The target was a MarR family transcriptional regulator from Enterobacterales, modeled with this sequence: MQLMTFTELDVHIAETGRRSLATRLVFALADCLDARIQGIDLDDFEQLSGYTRTNIRAAASSLKDAGVIDIIYYRESDDGSGRSVLAESVGNRWVKQHYRLSRSIVELFKRS

The starting design was a minibinder of 79 residues: KSHIERYILRFYRMGKRNGRLTLEFLQFLAISLLFAALGGTPEAEAIAKKIRAMSKEELIELMDAALDDEFSFSEYFGQ

Computed backbone of the complex, before any changes:
């Protein structure tokens, strides 16, 4: 089992090419963890941060590939109930994104 | 202090209280705080270089100073 270090986390943040955005996302997710909220939707982070959706998706994709965050894809149910159902990441405009810290990063912050 | 800066400082205070302030963690917090405060400017990059060379004790002094609402990276490192 390989544990992520803060040095590796900093490298991954820098590798996004969007350090300010990636830093704000990681710490916003850490704050969600403290509040016992699992994560944050792309739409909510856009409104909170003022970054563009394109830049948020790019940074989040890089952080996911590095194992820093998880991206959960979902859509609203077709039955009008307001229920959410899991979706695949493929190119559907109706698919929403939810971000949360990966297990490794959760454990990293808990150790510190 | 901005919203994100306060979050970074909360993690510092937590680590200080728990006795879990490693050199690596302190460097991460200080560099994160620096870029949150100054953005990706040449000044921020120059200060980041200095932070990466600081000892654990120097980093604790820096982070303790950063708890003050009137703290400025530019003033701390500029003179």
């Amino acid at each position: 089992m390989q544990l992520m270090t803060f040095t590796e986390l900093d490298v991954h943040i820098a590798e996004t090419g969007r350090r300010s955005l990636a830093t704000r996302l990681v710490f916003a997710l850490a704050d969600c963890l403290d509040a016992r909220i699992q994560g944050i939707d792309l739409d909510d982070f856009e409104q909170l941060s003022g970054y563009t959706r394109t830049n948020i998706r790019a940074a989040a994709s890089s952080l996911k590939d590095a194992g820093v965050i998880d991206i959960i894809y979902y859509r609203e149910s077709d039955d009008g109930s307001g229920r959410s159902v899991l979706a695949e990441s493929v190119g559907n405009r109706w698919v929403k994104q939810h971000y949360r810290l990966s297990r490794s990063i959760v454990e990293l912050f808990k150790r510190s | 202090k901005s919203h994100i800066e306060r979050y970074i400082l909360r993690f510092y205070r937590m680590g200080k209280r728990n006795g879990r302030l490693t050199l690596e963690f302190l460097q991460f917090l200080a560099i994160s705080l620096l870029f949150a405060a100054l953005g990706g400017t040449p000044e921020a990059e120059a200060i980041a270089k200095k932070i990466r060379a600081m000892s654990k004790e120097e980093l604790i002094e820096l982070m303790d100073a950063a708890l003050d609402d009137e703290f400025s990276f530019s003033e701390y490192f500029g003179q």

The site was largely helical, combining a hydrophobic surface (target F6, L9, I13, F27, A30 and F109) with polar and charged residues such as target R19, S20, R24, D31 and D34. The binder met it mainly through helices 1 and 2. All structures and binding changes described here were computational predictions, not experimental observations.

## Mutant 1: M14R

Binder M14, in helix 1, only grazed target D34. Following M14R, predicted affinity increased over the starting design, and this mutant became the running best. R14 formed a salt bridge with target D34, while binder R10 lost its own bridge to that residue. A long, positive side chain probably suited this acidic edge better than neutral methionine did.

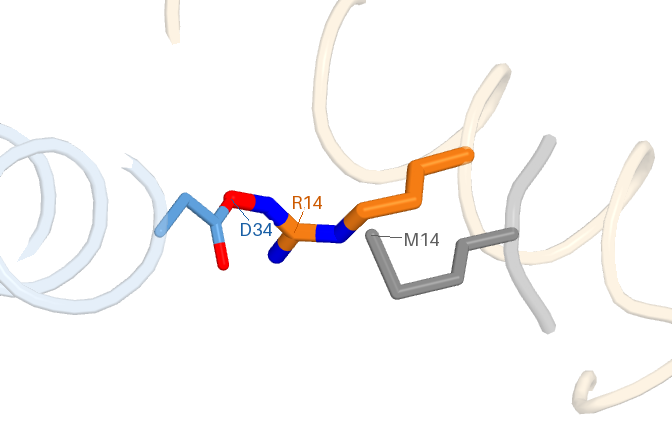
M14R beside target D34, with the old side chain in gray, the new one in orange and the target residue in blue. Here and below, any dashes link polar atoms that lie close in one sampled model; the text counts only contacts that most of the models share.

## Mutant 2: F11V+F35D

Binder F11, in helix 1, rested against target F27, A30 and F109, and binder F35, in helix 2, against target R19. Under F11V+F35D, computed affinity moved downward. V11 scarcely reached target F27 and F109, whereas D35 contacted target R19 and hydrogen-bonded to S20. Lost hydrophobic packing may have outweighed the new polar contacts, though neither substitution was tested alone.

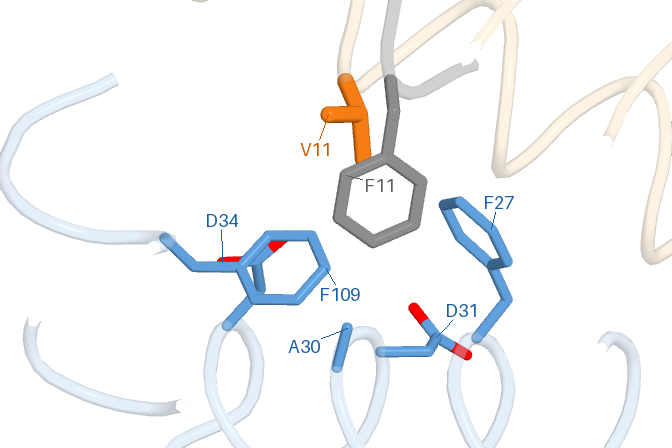
F11V with target F27, A30, D31, D34 and F109.

## Mutant 3: I4M+R20W

Binder I4, in helix 1, lay against target S20, T23 and R24, and the binder's loop residue R20 against target S112. Next to the running best, I4M+R20W was predicted to bind worse. M4 kept target T23 and R24 but lost S20, and W20 still met target S112. Binder H3 and E24 also lost contacts, suggesting a shift in fit that could not be assigned to either substitution.

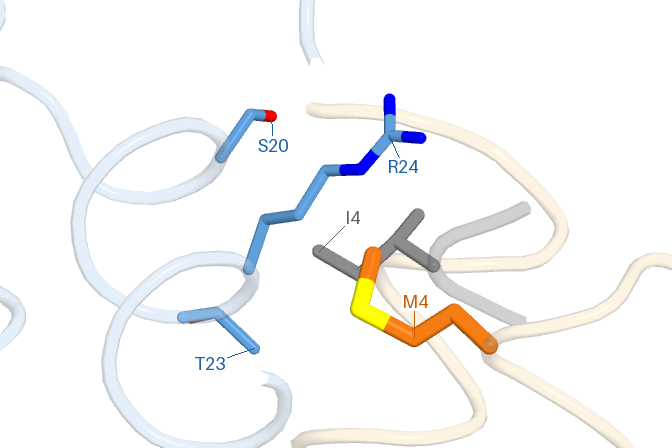
I4M with target S20, T23 and R24.

## Mutant 4: F28M

Binder F28, in helix 2, sat among target F6, L9, D10, I13 and F27. The modeled interaction between the target and the F28M mutant suffered greatly. No reliable bound structure emerged, so the contacts of M28 were unknown. Because methionine is also hydrophobic, the result suggested that this pocket needed the size and flat shape of the ring.

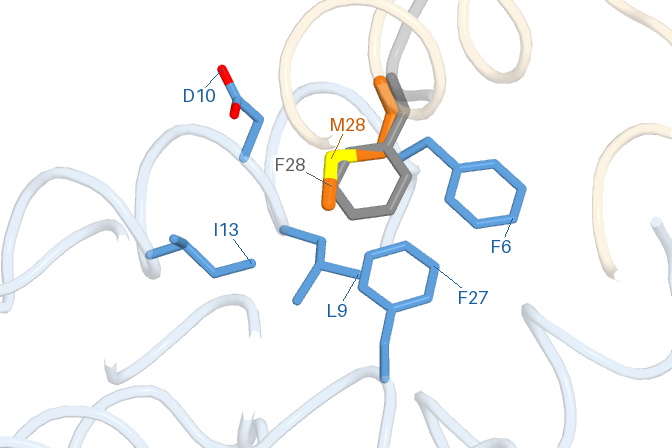
F28M with target F6, L9, D10, I13 and F27.

## Mutant 5: R6K+F35Y

Binder R6, in helix 1, had no lasting contact with the target, and binder F35 leaned on target R19. The predicted effect of R6K+F35Y was roughly neutral for binding, and the running best was retained. K6 likewise found no steady partner, and Y35 stayed against target R19. Conserving the charge at one position and the ring at the other probably explained the similar result.

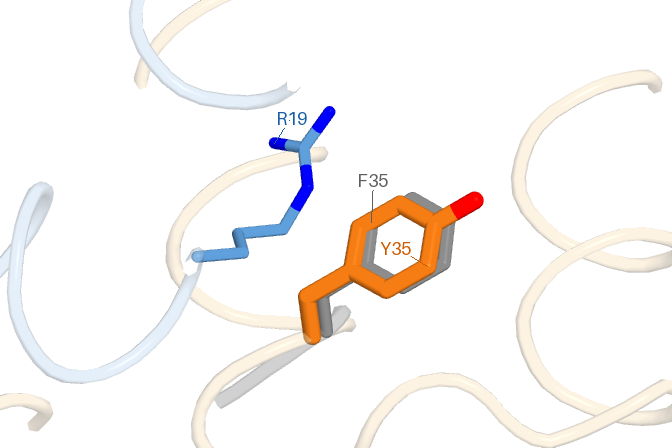
F35Y with target R19.

## Mutant 6: L29R

Binder L29, in helix 2, touched target F27. When L29R was modeled, it appeared to impair binding severely. The binder could not be placed on the target with confidence. A likely reason was the cost of bringing a charged group into a hydrophobic contact, where it would shed water without gaining a compensating partner.

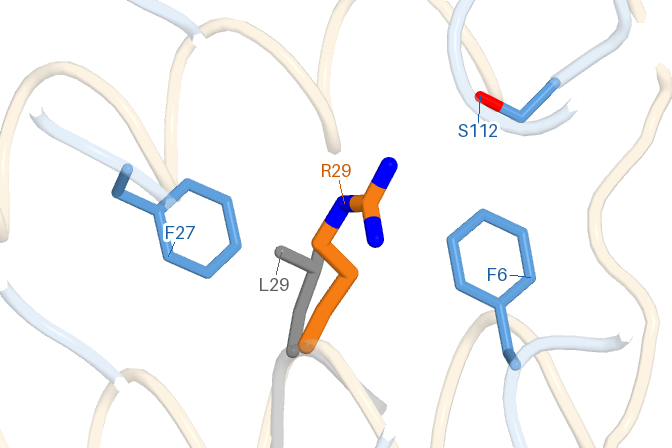
L29R with target F6, F27 and S112.

## Mutant 7: I4V+I8N

In helix 1, binder I4 contacted target S20, T23 and R24, and binder I8 contacted target F27. Following I4V+I8N, predicted affinity decreased relative to the running best. V4 lost target S20, N8 only brushed target F27, and binder F11 lost its packing with target F109. A polar amide was plausibly a poor neighbor for the target's ring, but shortening position 4 may also have contributed.

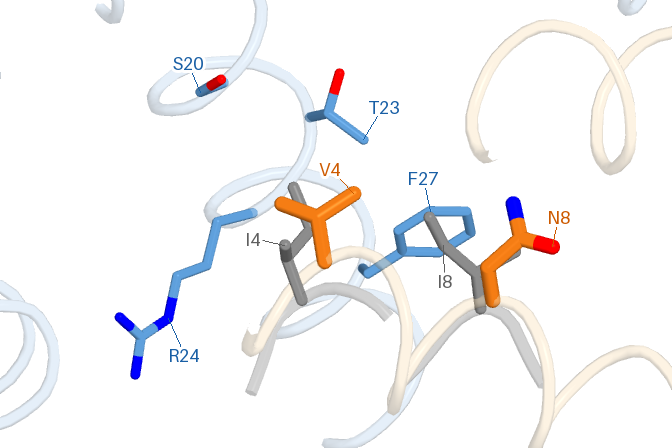
I4V+I8N with target S20, T23, R24 and F27.

## Mutant 8: H3R

Binder H3, early in helix 1, lay against target R24. Under H3R, computed affinity hardly moved, and the substitution was not kept. R3 left target R24 and made only a glancing contact with target L48. The histidine's packing therefore seemed to have contributed little.

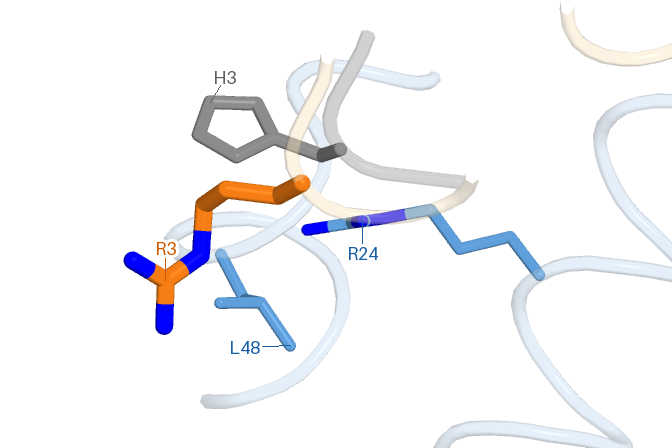
H3R with target R24 and L48.

## Mutant 9: I4T+G40D

Binder I4 touched target S20, T23 and R24, while binder G40, in the loop after helix 2, had no steady partner. Next to the running best, I4T+G40D was predicted to bind far better, and both substitutions were carried forward with M14R.

T4 kept only target R24. D40 settled against target R19 and S20, hydrogen-bonding to the backbone of both and to the serine side chain. Binder Y7 also gained hydrogen bonds to target D34 and the backbone of target A30. A carboxylate readily accepts hydrogen bonds from backbone amides and hydroxyls, so D40 plausibly anchored the loop, although its effect was not separated from that of T4.

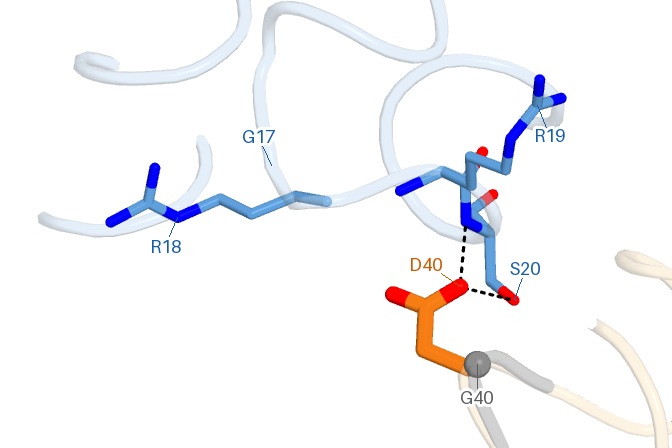
G40D with target G17, R18, R19 and S20, the old binder laid onto the new pose.

## Mutant 10: F28V+F35R

Binder F28 nestled among target F6, L9, I13 and F27. Binder F35 touched target R19 and hydrogen-bonded through its backbone to target S20. With F28V+F35R, the predicted interaction suffered greatly, and no trustworthy bound arrangement was found. Valine probably underfilled the pocket, consistent with F28M, while R35 may have been repelled by target R19.

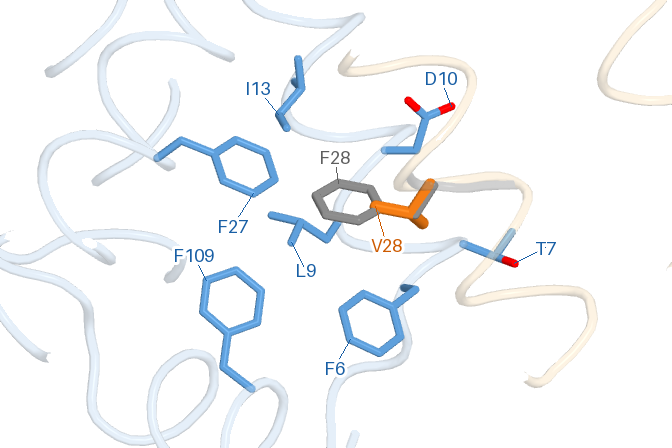
F28V with target F6, L9, I13, F27 and their neighbors, the mutant laid onto the earlier design's pose.

## Mutant 11: E24A

Binder E24, in helix 2, only skimmed target T5, F6 and T7 in the running best. The computed effect of E24A was about neutral for binding, and it was not carried forward. A24 remained in faint contact with target F6 and T7, and binder F28 picked up target D10. The glutamate side chain appeared dispensable in this pose.

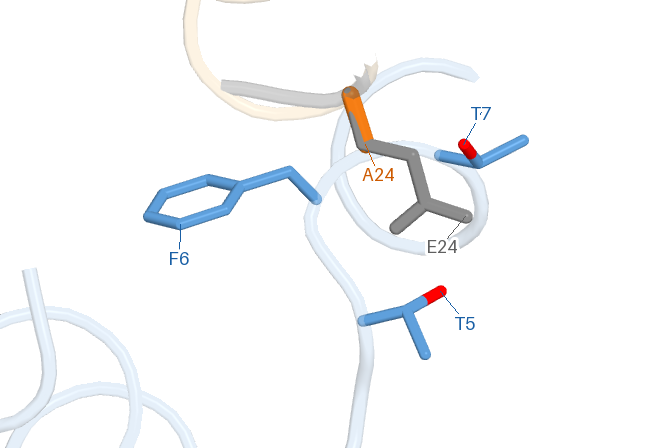
E24A with target T5, F6 and T7.

## Mutant 12: E45W

Binder E45, in helix 3, lay just within reach of target R19. When E45W was modeled, it appeared to impair binding sharply. W45 only grazed target A14 and R19, and binder D40 lost its packing against target R19 and the hydrogen bond from its own backbone to target S20. The bulky indole may have disturbed the loop, and the substitution also removed a negative charge near the target's arginine.

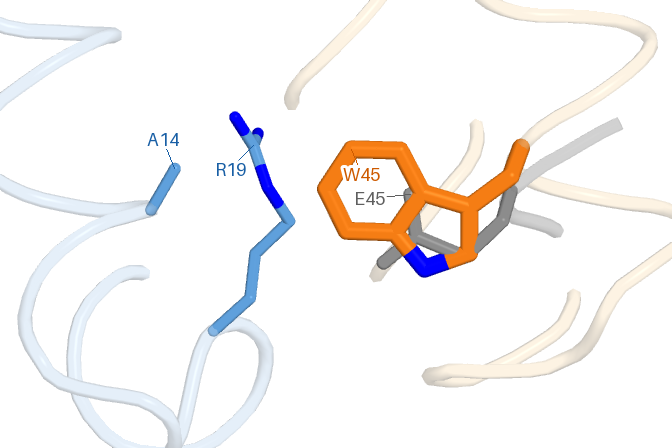
E45W with target A14 and R19.

## Mutant 13: F28N

Binder F28 filled the space bounded by target F6, L9, I13 and F27. Following F28N, predicted affinity decreased steeply from that of the running best. The bound structure was too uncertain for contacts to be assigned. Smaller and polar, asparagine presumably supplied neither the shape nor the hydrophobic surface that this pocket favored.

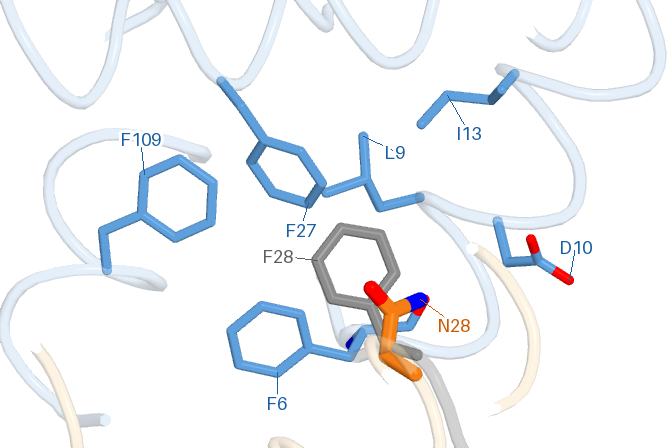
F28N with target F6, L9, D10, I13, F27 and F109.

## Mutant 14: Y7V

Binder Y7, in helix 1, lay across target F27, A30, D31 and D34, with hydrogen bonds to D34 and the A30 backbone. Under Y7V, computed affinity moved upward, and this mutant became the running best.

V7 touched only target F27 and D31, but binder F11 regained target A30, and binder F28 regained target D10. The smaller side chain may have let the neighboring hydrophobic residues seat better. The tyrosine's hydrogen bonds may also have been worth little, since polar groups at an interface give up bonds to water in order to form new ones.

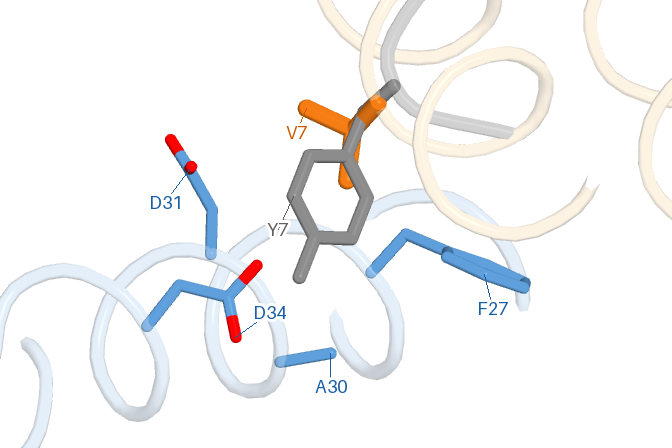
Y7V with target F27, A30, D31 and D34.

## Mutant 15: F35W+G39N

Binder F35 rested on target R19 and made a backbone hydrogen bond to target S20, which the binder's loop residue G39 scarcely reached. Next to the running best, F35W+G39N was predicted to bind about equally well and was not kept. W35 preserved the old contacts, N39 hydrogen-bonded to target S20, and binder E45 gained a salt bridge with target R19. Binder D40, however, lost its packing against target S20, so gains and losses may have canceled.

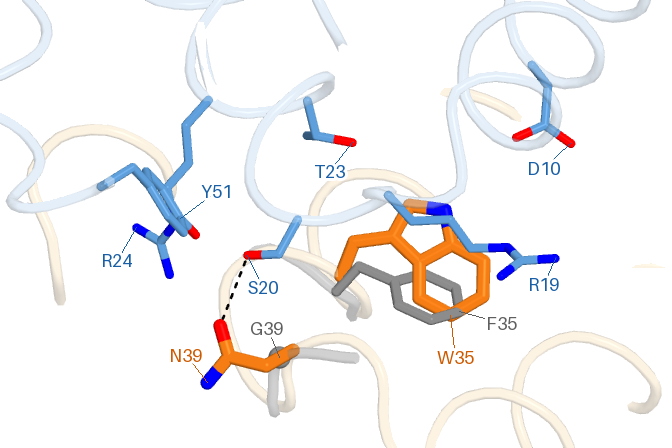
F35W+G39N with target D10, R19, S20, T23, R24 and Y51.

## Mutant 16: F35V

Binder F35 met target R19 by packing and target S20 through a backbone hydrogen bond. With F35V alone, the modeled interaction was essentially unaffected, and the running best stood. V35 lay against target R19 and S20, while binder D40 lost its hydrogen bond to the target R19 backbone. An aromatic ring seemed unnecessary at position 35.

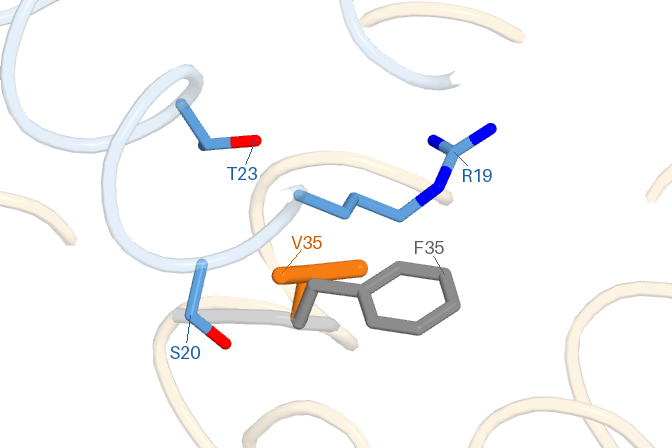
F35V with target R19, S20 and T23.

## The best design and what the target favored

The best design carried I4T+Y7V+M14R+G40D, had a confidently modeled interface, and was predicted to bind far better than the start: KSHTERVILRFYRRGKRNGRLTLEFLQFLAISLLFAALGDTPEAEAIAKKIRAMSKEELIELMDAALDDEFSFSEYFGQ

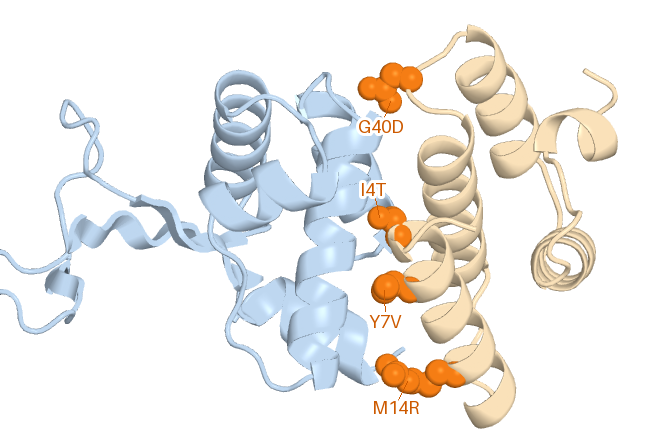
The whole final complex, with the target in pale blue, the binder in pale orange and the side chains that differ from the start as orange spheres.

The predictions favored a hydrophobic center built around target F27. Binder position 28 called for phenylalanine in the pocket lined by target F6, L9 and I13, where even methionine was a poor replacement. Binder I8, F11 and L29 extended that surface and were best left hydrophobic, although the evidence for I8 and F11 came from paired substitutions. At binder position 7, compact valine was preferred to tyrosine.

Around this center, the predictions favored complementary polar groups. Binder R10 and R14 supplied positive charge to the acidic patch of target D31 and D34. Binder D40, favored together with T4, supplied a short hydrogen-bond acceptor to target R19 and S20. Binder positions 3, 6, 24 and 39 tolerated the substitutions tried, and position 35 accepted valine or another aromatic residue, while charged residues there appeared only in disfavored pairs. What the predictions most strongly disfavored in the binder was loss of the ring at position 28, arginine at position 29, and tryptophan in place of the glutamate at position 45.